# Mutating a nanobody against Peptidase E

The target is Peptidase E from Shewanella sp.: MTVNALLLSSSRVGDTPYLSHAIPFIKPLTTNAQKWIFIPYAGVSMSYDTYLASVVAGLSELRLDISGIHQHPDPRQAIKDADGILIGGGNTFHLLHELYKYDLVHLIREEVMNGKPYIGWSAGSNVSGLSIRTTNDMPIIEPPSFTALNIVPFQLNPHYSNYRAPGHNGETRAQRLLEFTRVDPITPVVGIVEGSALWRQGETLSLLGDNPAYLFCGEQQEIPIPVGSDLSHLLK

The starting nanobody, numbered sequentially, is: EVQLVESGGGLVQPGRSLTLSCAASGFTSRIYGGGWYRQAPGKQRELVAAIVGELIIYADSVKGRFTISRDNAKNSIYLQMNSLRPEDTALYYCAARILYTPQKYWGQGTQVTVSS

Folding the sequences together gives this model.
């Protein structure tokens, strides 16, 4: 009934164990959701079984029933049968390509908008917005469309950092995101630093974590969103 | 079918005012973000003004003269154009994003001509 989506920037913060920082953020979404389906399609550097094992280990304290979508003969039915959805990080283009291949984009959106809990990190957060056009990832494979899940009506940039190494002549993250917002000035982008998350509960959107987020729109760049901010106005 | 329909264009003398309206229909939600673009002959289409949530954006060439607003109850976006100049002559297009749809929608355009 009520949308419940957690959009994590990263799977780690500094040297923390895999997903450990996220446990306090994830736990509230698991209260009435025991059976979770993990979508590993962003993972291109390891087998899906290896990836699943890492997620199960990282979330073991929550005692959830987690299976990989790749283990099911019918991925669409696996999503329908699950109490909640997990989408992991990796390559966002590969993730979206596979979601289209198995006809999952509209299905996941419908399930989430009807109240099925959603948890994404990195690429899994990128695909929760309008499109993957503000991912950090190389376009290693061409999906049929850049259009993503539209769980939030704006763009995300996970792993946000505007650090520039001394002497480096490449564009900063802020400069790259400004290119997007100049091409599409009616679509905001929210940069989310590692360790932070956005939490959508119905028509409420909250910034979680100990760092600000950053808003881009048109020529306005890197507008700080303070720690603990209510971002609900970005949903409307 | 989502439709955007512009109105209010025309021929006006320099220094006068004009109000453009963009009415959106064919959906059950509402406008998320929208804006006005213009294209003069031989020029690229350029953003004039945008309104997205609480954020309002103007091109430098129109700041102080143009005001964008919206009426969510009427699903409409307005552009008040004051102190019009001949260089404002262009085809003006409305663009909008509708909440919970993936597409950006465009109107057909309304002509604004500023001349003596």
């Amino acid at each position: 009934m009520t949308v419940n989506a957690l959009l994590l920037s990263s799977s780690r913060v500094g040297d923390t164990p895999y997903l450990s920082h996220a446990i306090p953020f994830i736990k509230p979404l698991t209260t009435n959701a025991q059976k979770w389906i993990f979508i590993p399609y962003a993972g291109v550097s390891m087998s899906y079984d290896t990836y699943l094992a890492s997620v199960v280990a990282g979330l073991s304290e929550l005692r959830l029933d987690i299976s990989g979508i790749h283990q099911h003969p019918d991925p669409r039915q696996a999503i329908k049968d699950a109490d909640g959805i997990l989408i992991g990080g990796g390559n966002t283009f590969h993730l979206l390509h596979e979601l289209y291949k198995y006809d999952l984009v509209h299905l996941i959106r419908e399930e989430v908008m009807n109240g099925k809990p959603y948890i994404g990190w990195s690429a899994g957060s990128n695909v929760s917005g309008l499109s993957i056009r503000t991912t950090n990832d190389m376009p290693i494979i061409e999906p049929p469309s850049f259009t993503a899940l539209n769980i939030v009506p704006f763009q995300l940039n996970p792993h946000y950092s505007n650090y520039r190494a001394p002497g480096h002549n490449g564009e900063t993250r802020a400069q790259r995101l400004l290119e997007f917002t100049r091409v599409d000035p009616i679509t905001p982008v929210v940069g989310i630093v590692e360790g932070s998350a956005l939490w959508r509960q119905g028509e409420t959107l909250s910034l979680l974590g100990d760092n600000p987020a950053y808003l881009f729109c048109g020529e306005q760049q890197e507008i700080p969103i303070p720690v603990g901010s209510d971002l609900s106005h970005l949903l409307k | 079918e989502v439709q955007l329909v512009e109105s209010g264009g025309g021929l006006v003398q320099p220094g006068r005012s004009l109000t453009l309206s963009c009415a959106a229909s064919g959906f059950t939600s509402r406008i998320y973000g929208g804006g006005w673009y213009r294209q003069a002959p031989g020029k690229q289409r350029e953003l004039v003004a945008a309104i997205v949530g609480e954020l309002i954006i103007y091109a430098d060439s129109v700041k102080g003269r143009f005001t964008i607003s919206r009426d969510n109850a009427k699903n409409s976006i307005y552009l008040q154009m004051n102190s019009l100049r001949p260089e404002d002559t262009a085809l003006y297009y409305c663009a909008a994003r509708i909440l919970y749809t993936p597409q950006k929608y465009w109107g057909q355009g309304t002509q604004v001509t500023v001349s003596s």

All structures and binding outcomes here are computed predictions, and none has been measured experimentally.

## R30Y/A96F/R97H

In the starting nanobody, CDR1 residue R30 grazes target L235 and K236. In CDR3, A96 grazes target I186 and R97 rests against target L130.

This mutant is predicted to destabilize the complex, so the starting design remains the current lead. H97 hydrogen-bonds to target D184 and T187, but neither Y30 nor F96 adds packing, and binder Y32 stops packing against target L234. The new bonds apparently fail to offset the other changes.

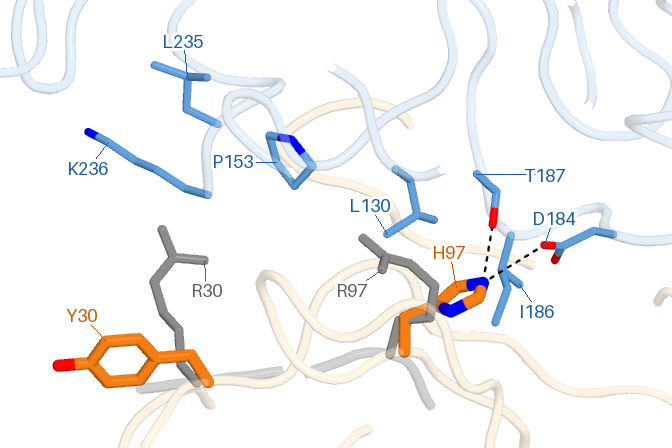
R97H and R30Y near target L130, D184, T187 and K236, with old side chains gray, new ones orange and target residues blue. Here and below, any dashes link polar atoms that lie close in one sampled model; the text goes by what most predictions agree on, which may be fewer bonds.

## R30V/A50V/L55N

R30 changes alongside two CDR2 residues: A50, which brushes target P185 and I186, and L55, which lies against target C217.

Predicted affinity is essentially unchanged, and the current lead stays. The larger V50 packs against target P185 and I186, while polar N55 leaves C217 and binder K104 loses its salt bridge to target D184. Gains and losses may cancel.

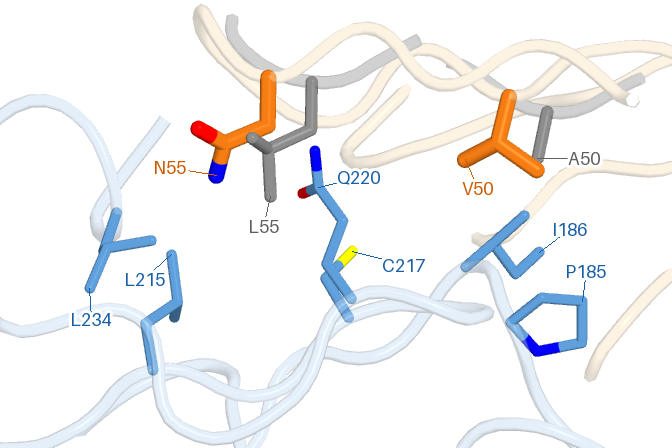
L55N and A50V with target P185, I186, L215 and C217.

## R30K/G34M

Both mutations fall in CDR1, where R30 skims the target's last two residues and G34 lightly touches target I186.

The pair is predicted to stabilize the complex and becomes the current lead. K30 packs against target K236, while M34 finds no lasting partner. Binder R97 gains target I186, and binder Y100 gains target N150 and V152. The benefit may partly reflect a shift in CDR3, though neither mutation can be credited alone.

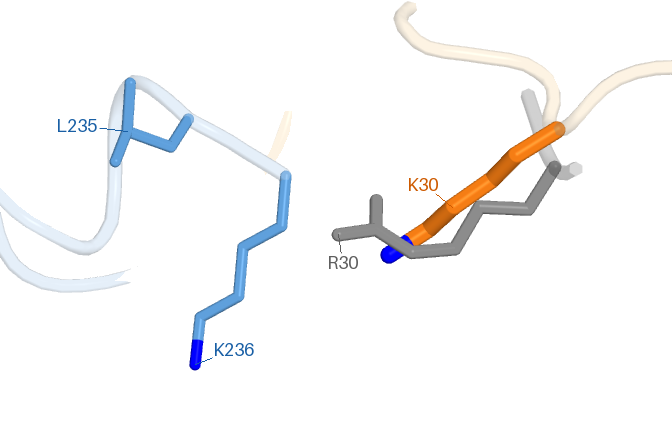
R30K beside target L235 and K236.

## G33I/L55K/A96Y

G33 in CDR1 and A96 in CDR3 make marginal contact with target I186, and L55 sits against target L215 and C217.

Predicted affinity is far lower, and the current lead is kept. The mutant has no reliable docked position, so contacts cannot explain the result. Two enlarged side chains may crowd target I186, and lysine brings charge to a nonpolar patch.

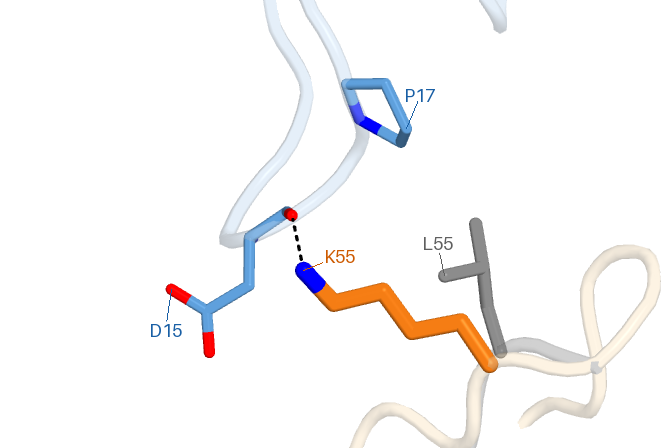
L55K with target D15 and P17, the current lead superimposed on the mutant.

## G33S/M34G/L55I

Here G33, beside target I186, becomes serine, and M34, which has no regular contact, returns to glycine. L55, on target L215 and C217, becomes its branched isomer isoleucine.

Predicted affinity is higher, making this the current lead. S33 packs against target I186 and hydrogen-bonds to its backbone, while I55 holds target C217. Binder R97 gains a salt bridge to target D184, and binder Y32 regains packing with target L234. Serine plausibly supplies a hydrogen bond where space is tight, although its contribution is not isolated.

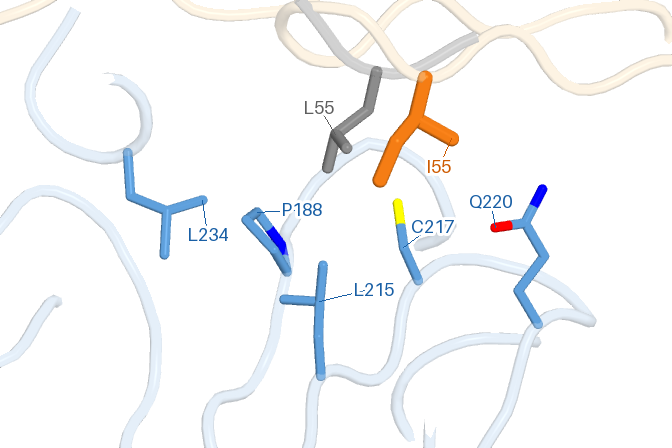
L55I among target P188, L215, C217, Q220 and L234.

## G34E/T101S

G34 lies at the edge of target I186, and CDR3 residue T101 brushes target L130 and N150.

These mutations are predicted to destabilize the complex greatly and are dropped. E34 makes no sustained target contact, and S101 only grazes target L130. Binder I55 loses target C217, and binder R97 loses target L130. An unpaired carboxylate at position 34 may disturb the surrounding loops.

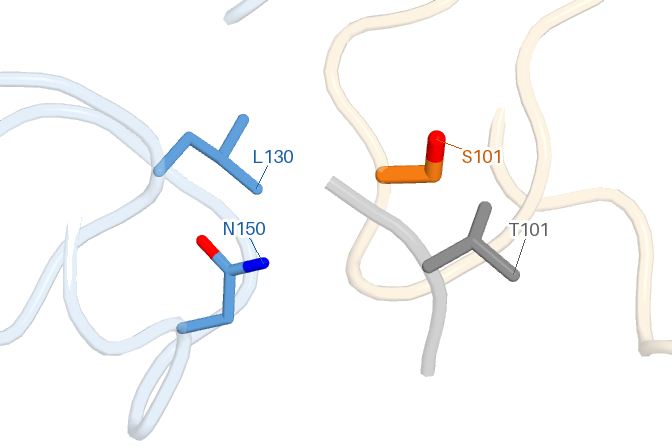
T101S beside target L130 and N150.

## G34E/T101S/P102V

The same pair is now joined by a mutation of CDR3 residue P102, which rests on target T147 and N150.

Predicted affinity is lower than for the current lead, which stays. V102 packs against target L130 and R133, but binder R97 loses its salt bridge and binder I55 again leaves target C217. The penalty is smaller than for the pair alone, suggesting that valine's new packing partly compensates in this background.

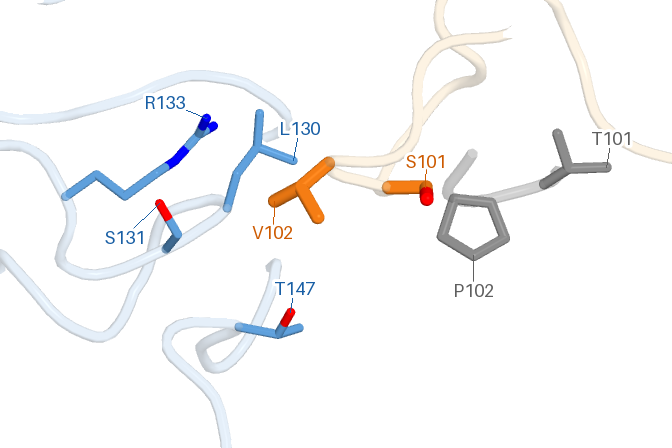
P102V and T101S with target L130, R133 and T147, the current lead superimposed on the mutant.

## S33Y/I56S

S33 hydrogen-bonds to the backbone of target I186, while I56 in CDR2 just reaches target Q220.

Predicted affinity falls sharply, and the mutant is set aside. No dependable binding orientation emerges. Tyrosine keeps a hydroxyl but holds it beyond a bulky ring, probably too far out to replace serine's bond. I56S may also contribute.

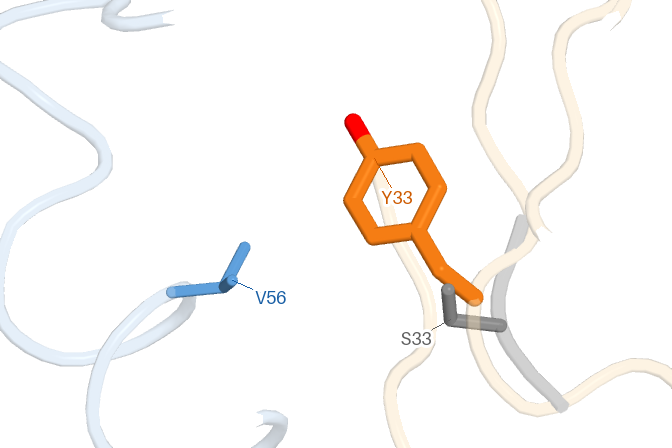
S33Y with target V56, the current lead superimposed on the mutant.

## G34M/T101S

Methionine replaces G34, next to target I186, while serine replaces T101, on the fringe of target L130 and N150.

The combination is predicted to destabilize the complex, so the current lead stands. M34 again lacks a steady partner, binder R97 loses its bridge to target D184, and binder I55 loses target C217. Methionine appeared in an earlier lead, so its effect may depend on neighbors such as S33. Alternatively, T101S, shared by three unfavorable mutants, may carry the cost.

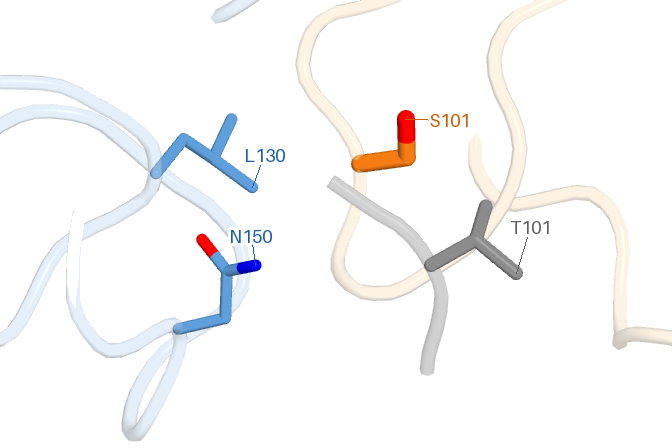
T101S with target L130 and N150.

## Y32I/S33V

In CDR1, Y32 nestles among target P153, P188, L234 and K236 and hydrogen-bonds to the L234 backbone. S33 bonds to the backbone of target I186.

Much lower predicted affinity leaves the current lead in place. The mutant cannot be positioned with confidence. Both replacements lack hydroxyls, so the loss of two hydrogen bonds and an aromatic ring is a likely cause.

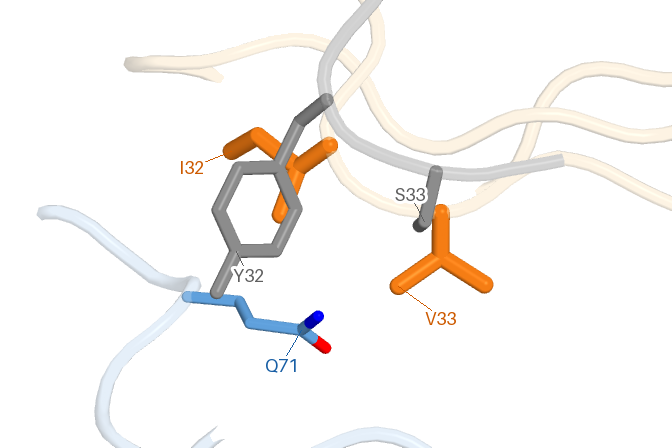
Y32I and S33V with target Q71, the current lead superimposed on the mutant.

## Y32D/I55S

This mutant exchanges Y32, which touches target P153, P188, L234 and K236, and I55, which leans on target C217.

It is predicted to destabilize the complex severely and is discarded. Its placement is uncertain, but short, polar side chains would probably cover these largely nonpolar surfaces poorly.

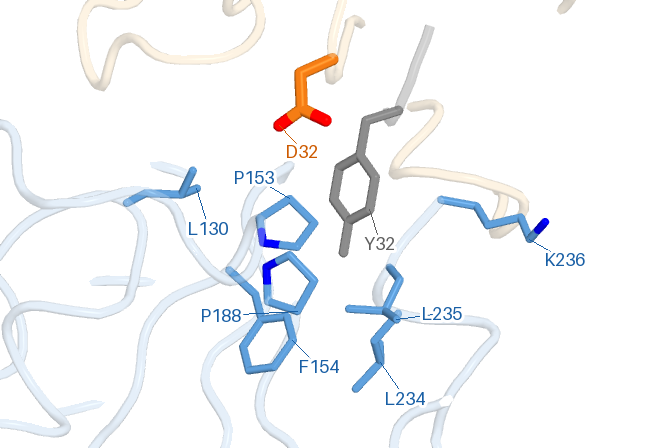
Y32D among target P153, F154, P188, L234 and K236.

## S33G/G34W/I57Y

S33 and G34 both adjoin target I186, the serine through a hydrogen bond, and CDR2 residue I57 contacts target C217.

The current lead is retained because predicted affinity drops steeply. There is no trustworthy model of the new contacts. Earlier leads docked with glycine at position 33, so crowding by W34 or Y57 seems a likelier explanation than the missing hydroxyl alone.

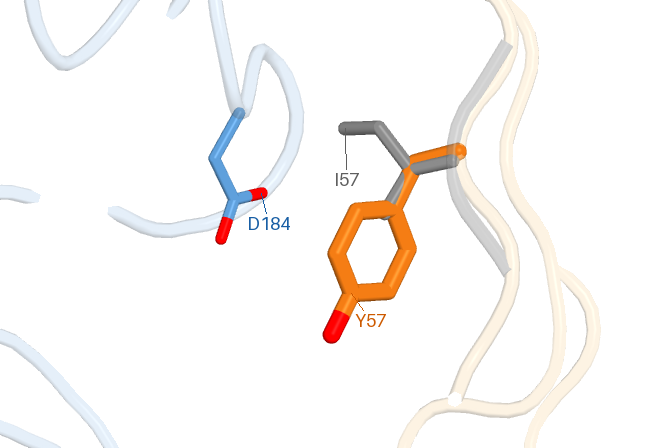
I57Y with target D184, the current lead superimposed on the mutant.

## S33M/K104Y

S33 and CDR3 residue K104 both pack against target I186, and K104 also forms a salt bridge with target D184.

A large destabilization is predicted, and neither mutation is kept. The bound arrangement is unresolved. Methionine cannot donate serine's hydrogen bond and tyrosine lacks lysine's charge, so two links to the same target loop are probably lost together.

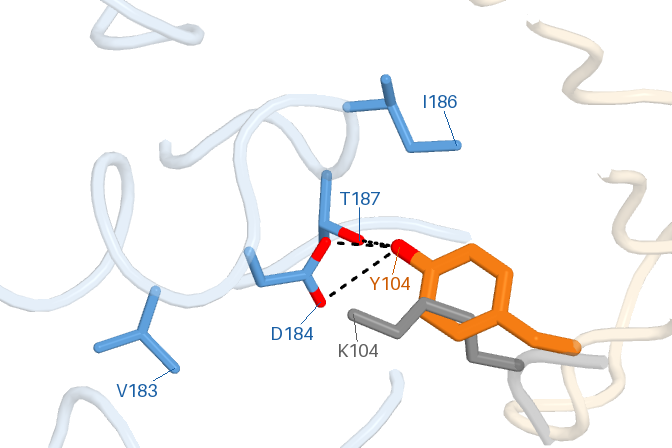
K104Y near target V183, D184, I186 and T187.

## I57E/A95M/R97I

I57 contacts target C217, and A95 in CDR3 grazes target I186. R97 packs against target L130, I186 and T187, with a salt bridge to D184 and a hydrogen bond to T187.

Predicted affinity is far below that of the current lead, which carries on. No convincing complex forms in the model. Isoleucine cannot reproduce arginine's polar bonds, though added charge at position 57 or bulk at 95 could matter too.

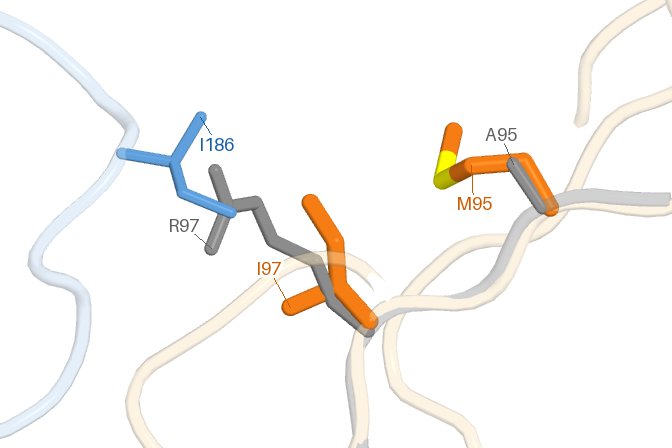
R97I and A95M with target I186, the current lead superimposed on the mutant.

## K30R/G53V/Q103E

K30 rests against target K236, whereas G53 in CDR2 and Q103 in CDR3 have no consistent target contact.

This mutant is predicted to stabilize the complex and becomes the current lead. V53 packs against H233 and L234 in a target helix, although binder R97 loses target I186. Neither R30 nor E103 steadily engages the target, so valine's added nonpolar surface is the likeliest explanation, but it is not tested alone.

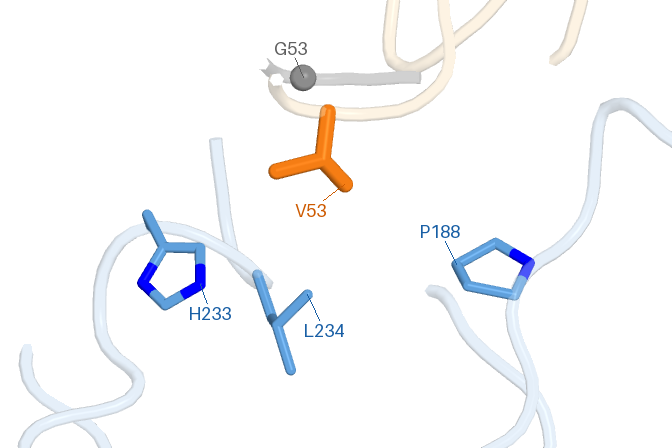
G53V beside target P188, H233 and L234.

## What the target wants from a binder

The best design overall carries G33S/G53V/L55I/Q103E relative to the start, with far higher predicted affinity and a confidently modelled interface: EVQLVESGGGLVQPGRSLTLSCAASGFTSRIYSGGWYRQAPGKQRELVAAIVVEIIIYADSVKGRFTISRDNAKNSIYLQMNSLRPEDTALYYCAARILYTPEKYWGQGTQVTVSS

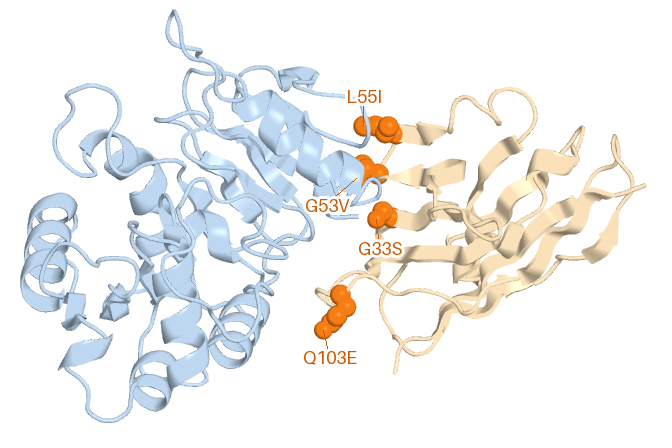
The final complex, with the target pale blue, the binder pale orange and side chains that differ from the start as orange spheres.

The predictions favor a polar grip on the target loop from D184 to P188. Positively charged binder R97 and K104 pair with target D184, and a small hydroxyl side chain at binder position 33 bonds to the backbone of target I186. Framework residues Y37 and L47 cover target P185.

Around that loop, they favor aromatic and aliphatic packing. Binder Y32 spans target P153, P188 and L234, while binder V52, V53 and I55 together cover target I186, C217, H233 and L234. In CDR3, L99, Y100 and P102 meet target P153, M113 and T147, respectively.

The predictions argue against side chains larger than serine at binder position 33, glutamate or tryptophan at 34, lysine or serine at 55, and replacing Y32, R97 or K104. Each of these changes comes with other mutations, so the individual warnings remain inferences.